Designing a minibinder against a DUF6017 domain-containing protein

The target is a DUF6017 domain-containing protein from Eubacteriales: MEAYRQVIKENIEYDILSVKLKSDISMLDEIVDLLTETVCTGKSSLVIAGDTYPAAVVKSKLLKLNSEHIEYVIDCMHANTTDIRNIKKYLLAALFNAPSTIDSYYTSKVNHDMYGGNYE

The starting binder has 71 residues: PIDKKLVKEFLKAIKEKDLRKAKMVALKILMKGGYVKEMLRFLIKRKKYNPILYERLIRFVYLYYIREKRQ

Predicted starting complex, target first:
């Protein structure tokens, strides 16, 4: 378990995120804990957002998460309503799906913020 | 005013393709304030030289920008 925690922390660049996101350090640490316990599961399959996946698939995807995925999920949590009944299930689903949703979201917003509506 | 030594360190890290160091130095520059949009424009303009490297830096800086506006 501790070996996977260190791999996860390295993959997400925890040393940088802990400085950058110091106001959200509790959520960052909760995410690290959730990822570590999920990756270390003894189960053969996991349910994520109502769908069943082989544990090896889930582990592979979660170990590929980087700092951008983590920060994106934390930003989503801030933009979301406070009416979340099972925070662990919500976080896990958001983390699992982050690689598929992040690129179009940020590419569009960067172009809009830098060039949209402004002269030049 | 912007710290010229930090700017040189940032450019050196980019030249060496040391993404992690580039992020650390960028964070130091951003925390002093005032240059988020200038840094974004610089990175977007240079994206063609190394699209993967610059896209990672753009997102890193952009996420700092949106958090700054939220606070």
């Amino acid at each position: 378990m501790e070996a996977y925690r260190q791999v996860i922390k390295e993959n997400i660049e925890y040393d940088i995120l802990s400085v950058k996101l110091k106001s959200d350090i509790s959520m960052l640490d909760e995410i690290v804990d959730l990822l570590t316990e999920t990756v270390c599961t003894g189960k053969s399959s996991l349910v994520i957002a109502g769908d069943t996946y082989p544990a090896a698939v889930v582990k592979s995807k979660l170990l590929k998460l980087n700092s951008e995925h983590i920060e994106y999920v934390i930003d989503c949590m801030h933009a979301n309503t406070t009416d979340i009944r099972n925070i662990k299930k919500y976080l896990l689903a958001a983390l699992f799906n982050a690689p598929s949703t992040i690129d179009s979201y940020y590419t569009s917003k960067v172009n809009h913020d830098m060039y949209g509506g402004n002269y030049e | 005013p912007i710290d010229k030594k930090l700017v040189k360190e940032f450019l050196k890290a980019i030249k060496e393709k040391d993404l992690r160091k580039a992020k650390m130095v960028a964070l130091k520059i951003l925390m002093k304030g005032g240059y988020v949009k200038e840094m974004l424009r610089f990175l977007i303009k240079r994206k063609k030289y190394n699209p993967i490297l610059y896209e990672r830096l753009i997102r890193f800086v952009y996420l700092y920008y949106i958090r700054e506006k939220r606070q």

The site is mostly helical. It includes the target's Ile16, Val19 and Lys20, a loop from Leu21 to Asp24, an acidic stretch with Glu68, Glu71 and Asp75, and a surface running from Asp103 to Tyr115. The binder faces it with helices 2, 3 and 4. Every structure and binding outcome here is computed, and none is measured. Each design is compared with the template, meaning the best design so far.

We begin with K47R in binder helix 3, where Lys47 has no steady contact with the target. The design performs about like the template in silico. Arg47 lies against the target's Tyr115 and hydrogen bonds to it, and binder Met31 meets target Val19, but these additions bring no evident benefit and the mutation is dropped.

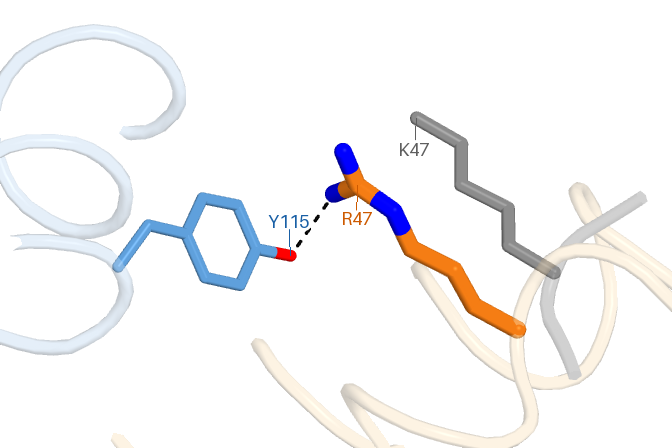
K47R beside target Tyr115, with the old side chain gray, the new one orange and the target blue. Here and below, any dashes link polar atoms that lie close in one sampled model; a bond that most other predictions lack is treated as absent in the text.

K21R replaces a helix 2 lysine that also lacks a stable partner on the target. The modelled interaction is essentially unchanged. Arg21 finds no partner either and preserves the charge, which probably explains the result. Lys21 stays.

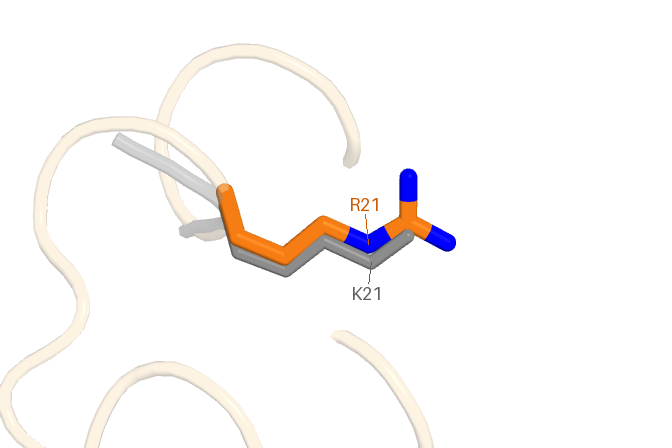
K21R, with no target residue close enough to draw.

R67A and R70M come together in helix 4. Binder Arg67 touches target Leu21, hydrogen bonds to Ser23 and forms salt bridges with Asp24 and Asp75, while binder Arg70 pairs with Asp75 and rests against His78. This design underperforms in silico, and its placement on the target is uncertain. Removing two positive charges beside those aspartates is a plausible cause, though the mutations cannot be judged separately.

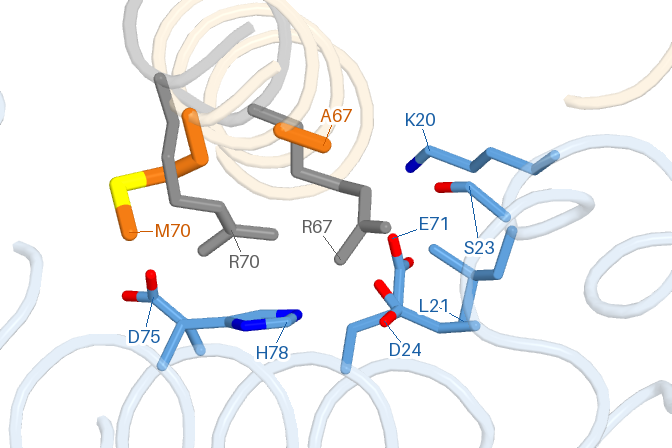
R67A and R70M near target Leu21, Ser23, Asp24, Asp75 and His78.

The next design combines K23I with R70E. Binder Lys23 forms a salt bridge with target Glu13, touches Ile16 and hydrogen bonds to Ser67, and binder Arg70 pairs with Asp75. The modelled interaction gets much weaker, with no reliable binding geometry. Neither replacement can keep its salt bridge, and a glutamate near target Asp75 may add repulsion.

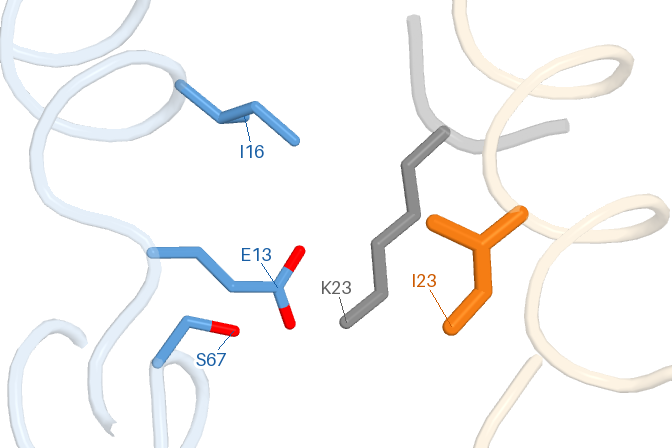
K23I with target Glu13, Ile16 and Ser67.

Y62F removes the hydroxyl from Tyr62 in binder helix 4, which sits against target Tyr106, Lys109, Val110 and Asp113 and hydrogen bonds to that aspartate. In silico, the result is roughly a tie. Phe62 keeps those neighbours and adds Met114, suggesting that the ring matters more than the hydrogen bond. The template retains tyrosine.

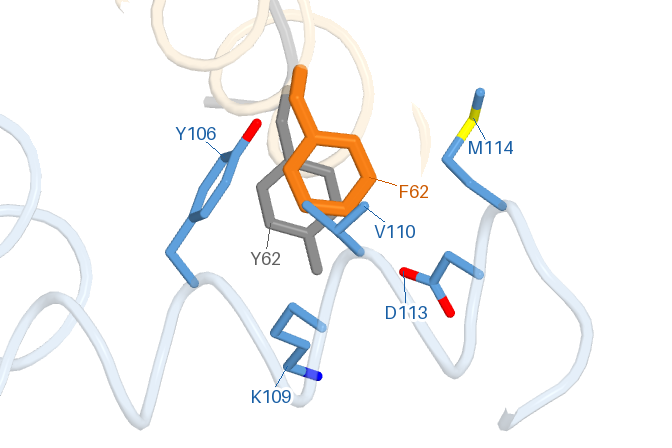
Y62F among target Tyr106, Lys109, Val110, Asp113 and Met114.

R20F and F60Y alter two binder residues that touch target Ile16. Arg20, in helix 2, also forms salt bridges with target Glu10 and Asp15, and Phe60, in helix 4, meets target Lys20 through packing and a backbone hydrogen bond. The pair underperforms in silico and yields no dependable contacts. Lost charge pairing could be responsible, as could a hydroxyl pushed into a nonpolar contact.

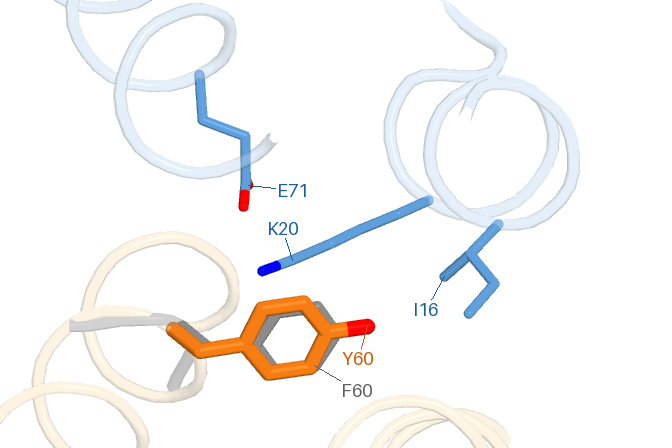
F60Y with target Ile16, Lys20 and Glu71.

M24S shortens a helix 2 methionine that leans on target Ile16, while R56F replaces a helix 4 arginine paired with target Glu68. Together they make the modelled interaction far weaker, leaving the binder's position unresolved. The design probably gives up both hydrophobic contact and a salt bridge, and the share of each is unknown.

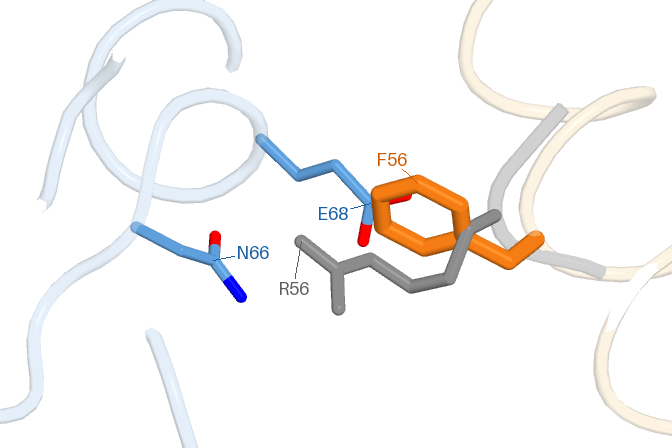
R56F laid onto the template's pose, near target Asn66 and Glu68.

K32R changes Lys32 in binder helix 2, which has no lasting hold on the target. The design comes out about level in silico and is not kept. Arg32 makes no steady contact, and although binder Arg20 stops touching target Ile16, that shift appears to matter little.

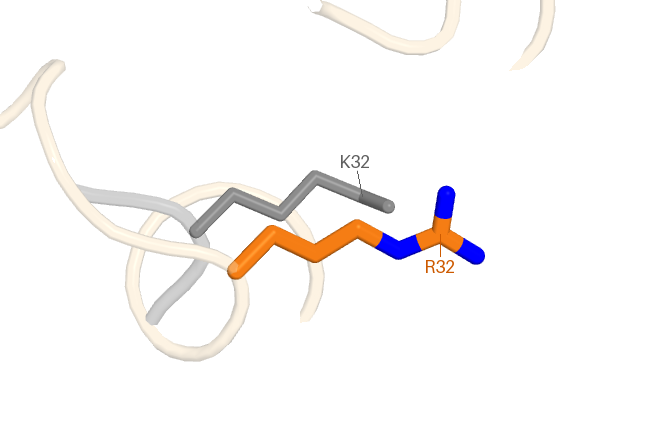
K32R, with no target residue within drawing range.

I14L and L63F are made together. Binder Ile14, in helix 1, has no steady target contact, whereas Leu63, in helix 4, touches target Glu71 and Tyr106. This design outperforms the template in silico and replaces it, so both mutations carry forward. Phe63 lies against target Glu71 and Tyr72, binder Met31 reaches target Val19, and Leu14 remains unengaged. The larger aromatic side chain may fit this surface better, but an indirect contribution from Leu14 cannot be excluded.

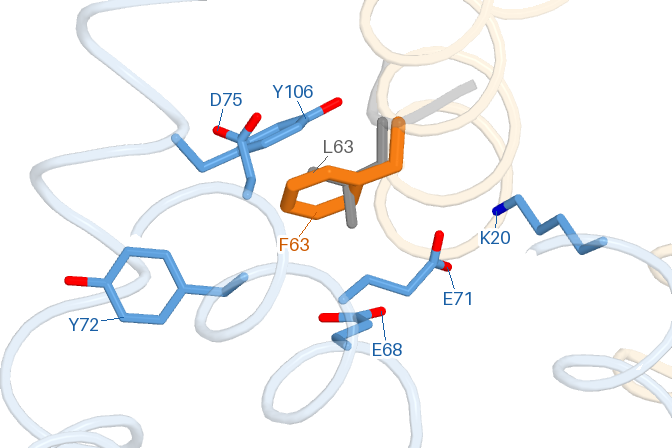
L63F with nearby target residues, including Glu71, Tyr72 and Tyr106.

L40F puts a ring in helix 3, where binder Leu40 touches target Met114. The modelled interaction hardly changes, and leucine stays. Phe40 has no stable contact, but binder Tyr65 now meets Met114 and binder Lys23 meets target Ile16, which may offset the loss.

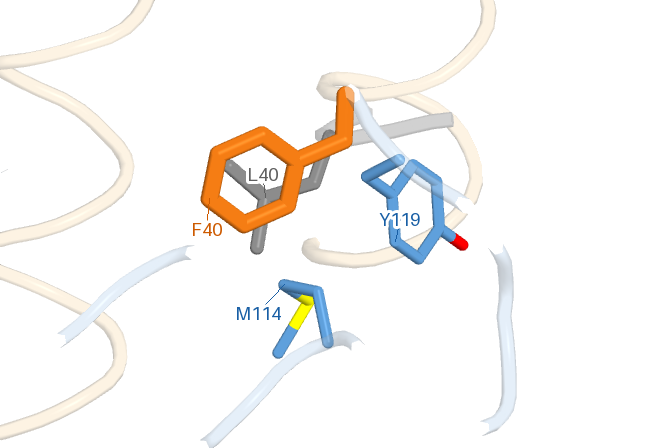
L40F near target Met114 and Tyr119.

K37E reverses the charge of a helix 3 lysine with no regular partner on the target. The design underperforms in silico. Glu37 has no partner either, so the contacts do not explain this. One possibility is that a less positive binder is less attracted to an acidic site.

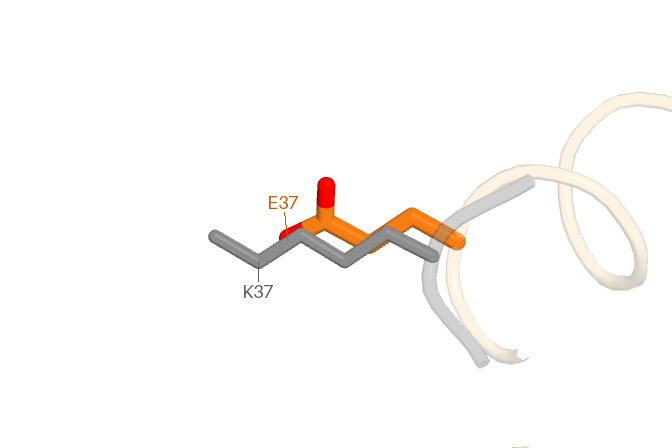
K37E, with no target residue near enough to show.

R56L acts alone on binder Arg56, which lies along target Glu68 and forms a salt bridge with it. The modelled interaction gets weaker. Leu56 only grazes the glutamate, and a contact gained between binder Lys23 and target Ile16 does not compensate. This suggests that the position needs its long, positive side chain, in keeping with the design containing R56F.

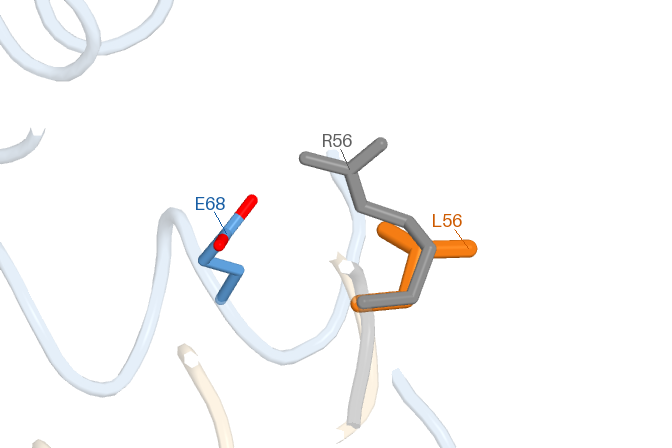
R56L beside target Glu68.

Y35G, in a binder loop, is paired with I52E in helix 4. Neither original residue consistently touches the target. Performance in silico stays about the same, and the template stands. The replacements make no steady contacts either, so added negative charge seems tolerable in some places outside the interface.

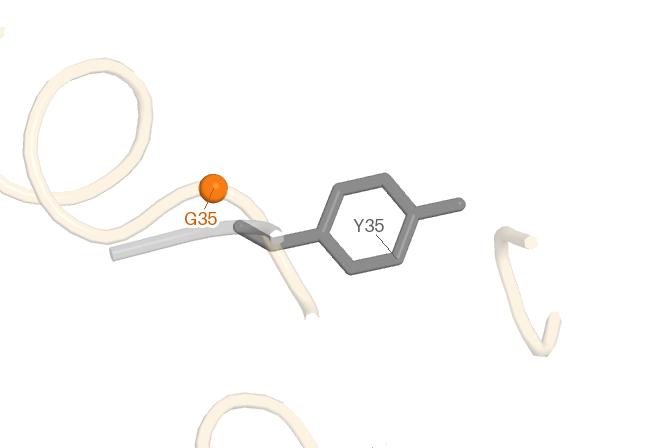
Y35G, with no target residue close enough to appear.

K45E in helix 3 and Y65R in helix 4 change binder residues that have no steady target contact in the current template. The combination underperforms in silico. That happens even though Arg65 hydrogen bonds to the backbone of target Glu120, binder Arg20 pairs with target Glu10, and binder Lys23 touches target Ile16. These gains leave the result unexplained, though the charge reversal resembles K37E and might carry a similar cost.

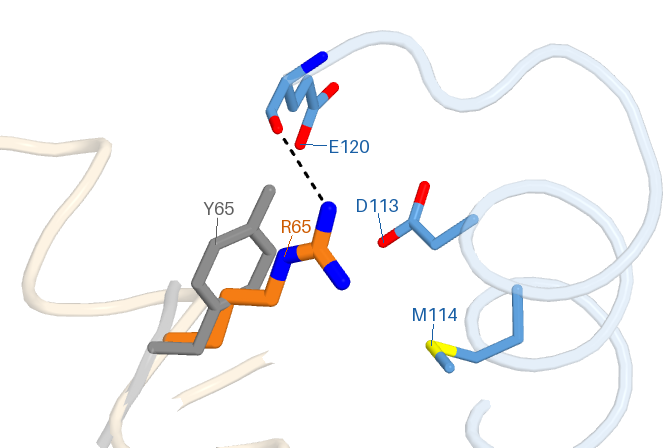
Y65R with target Asp113, Met114 and Glu120.

R20M and R59E replace two binder arginines. In this template, Arg20 pairs with target Asp15 and touches Ile16, while Arg59, in helix 4, bridges target Glu68 and Asp103 and rests on Tyr106. The modelled interaction becomes much weaker, and no trustworthy arrangement emerges. A glutamate between two acidic residues would probably be repelled, and losing the Asp15 salt bridge may add to the damage.

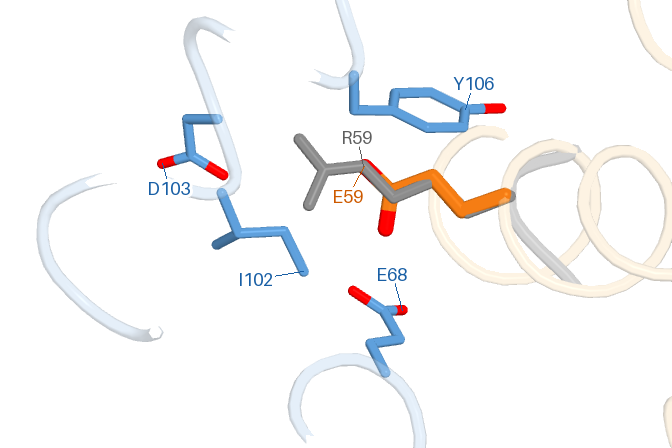
R59E laid onto the template's pose, with target Glu68, Ile102, Asp103 and Tyr106.

R67Y revisits binder Arg67, which now touches target Leu21 and forms a salt bridge with Asp24. The modelled interaction gets stronger, and this design becomes the template. Tyr67 lies against target Leu21 and Ser23, hydrogen bonding to the backbone of Lys22 and Ser23 and to the Ser23 side chain. A ring with a hydroxyl apparently suits this loop well enough to outweigh the lost salt bridge. The alanine tried earlier offers neither feature.

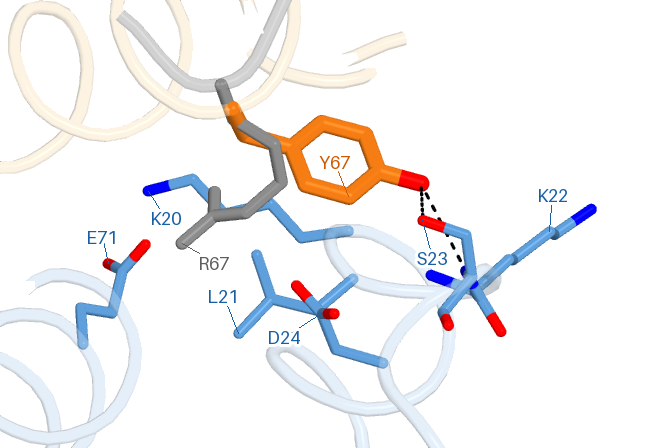
R67Y beside target Lys20, Leu21, Lys22, Ser23, Asp24 and Glu71.

R59H and F60Y change neighbours in binder helix 4. Arg59 engages target Glu68, Asp103 and Tyr106, and Phe60 sits against target Ile16 and Lys20. The design underperforms by a wide margin in silico, without a convincing docked position. Histidine is shorter and mostly uncharged, so it is unlikely to bridge both acids. The effect of F60Y is again entangled with another mutation.

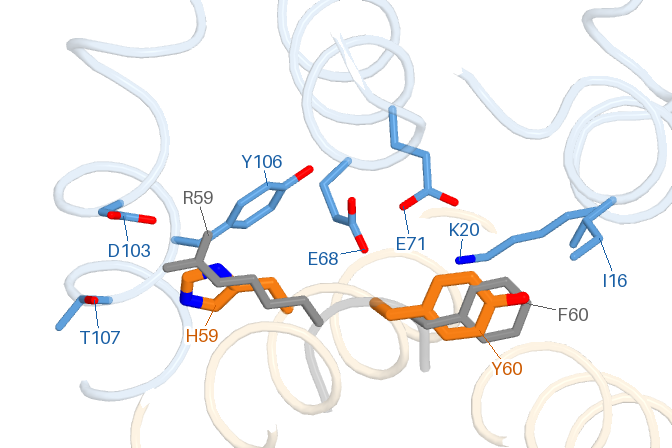
R59H and F60Y near target Ile16, Lys20, Glu68, Asp103 and Tyr106.

R20F is now combined with Y67T. Binder Arg20 contacts target Asp15 and Ile16, and binder Tyr67 holds the target loop from Leu21 to Ser23. The modelled interaction gets far weaker, and the new contacts cannot be assigned reliably. Phenylalanine cannot form the salt bridge and threonine is probably too short to reach the loop as tyrosine does, so either or both may be responsible.

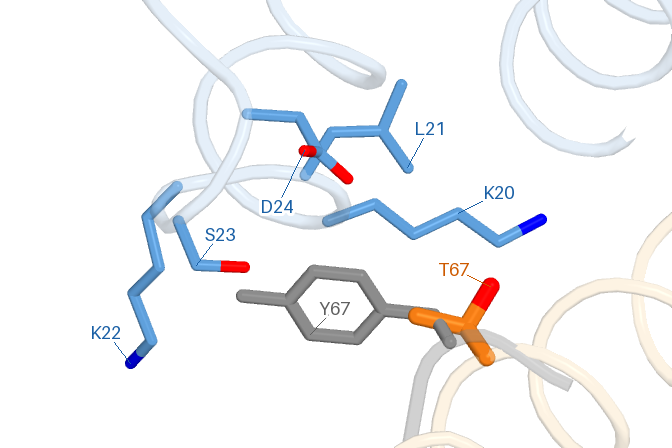
Y67T with target Lys20, Leu21, Lys22, Ser23 and Asp24.

The best design overall carries I14L, L63F and R67Y. It far outperforms the starting binder in silico, and its interface is predicted with confidence. Its sequence is: PIDKKLVKEFLKALKEKDLRKAKMVALKILMKGGYVKEMLRFLIKRKKYNPILYERLIRFVYFYYIYEKRQ

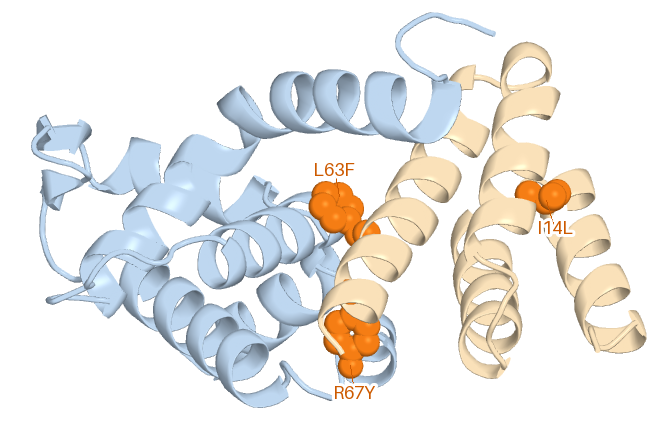
The final complex, with the target pale blue, the binder pale orange and side chains that differ from the start as orange spheres.

For this target, the predictions favor a binder that meets the acidic residues with long, positive side chains. Binder Arg56 pairs with target Glu68, Arg59 with Glu68 and Asp103, Arg20 with Asp15, Lys23 with Glu13, and Arg70 with Asp24 and Asp75. The evidence is cleanest for Arg56, since the others change only alongside a second mutation.

They also favor aromatic side chains along binder helix 4: tyrosine at 67 for the target loop around Ser23, phenylalanine at 63 (tested only together with Leu14) against target Glu71 and Tyr72, and either ring at 62 against target Tyr106, Lys109 and Val110. In the final model, binder Phe60 and Tyr64 join the nonpolar Met24, Leu27 and Met31 to cover the target's Ile16, Val19 and Lys20, though none of these is tested alone.

The predictions argue against stripping the salt-bridging residues, with tyrosine at 67 as the exception, and against turning helix 3 lysines into glutamates, even where they make no steady contact. Extra contacts at the edge of the site, such as those of binder Arg47, are not enough by themselves to improve predicted binding.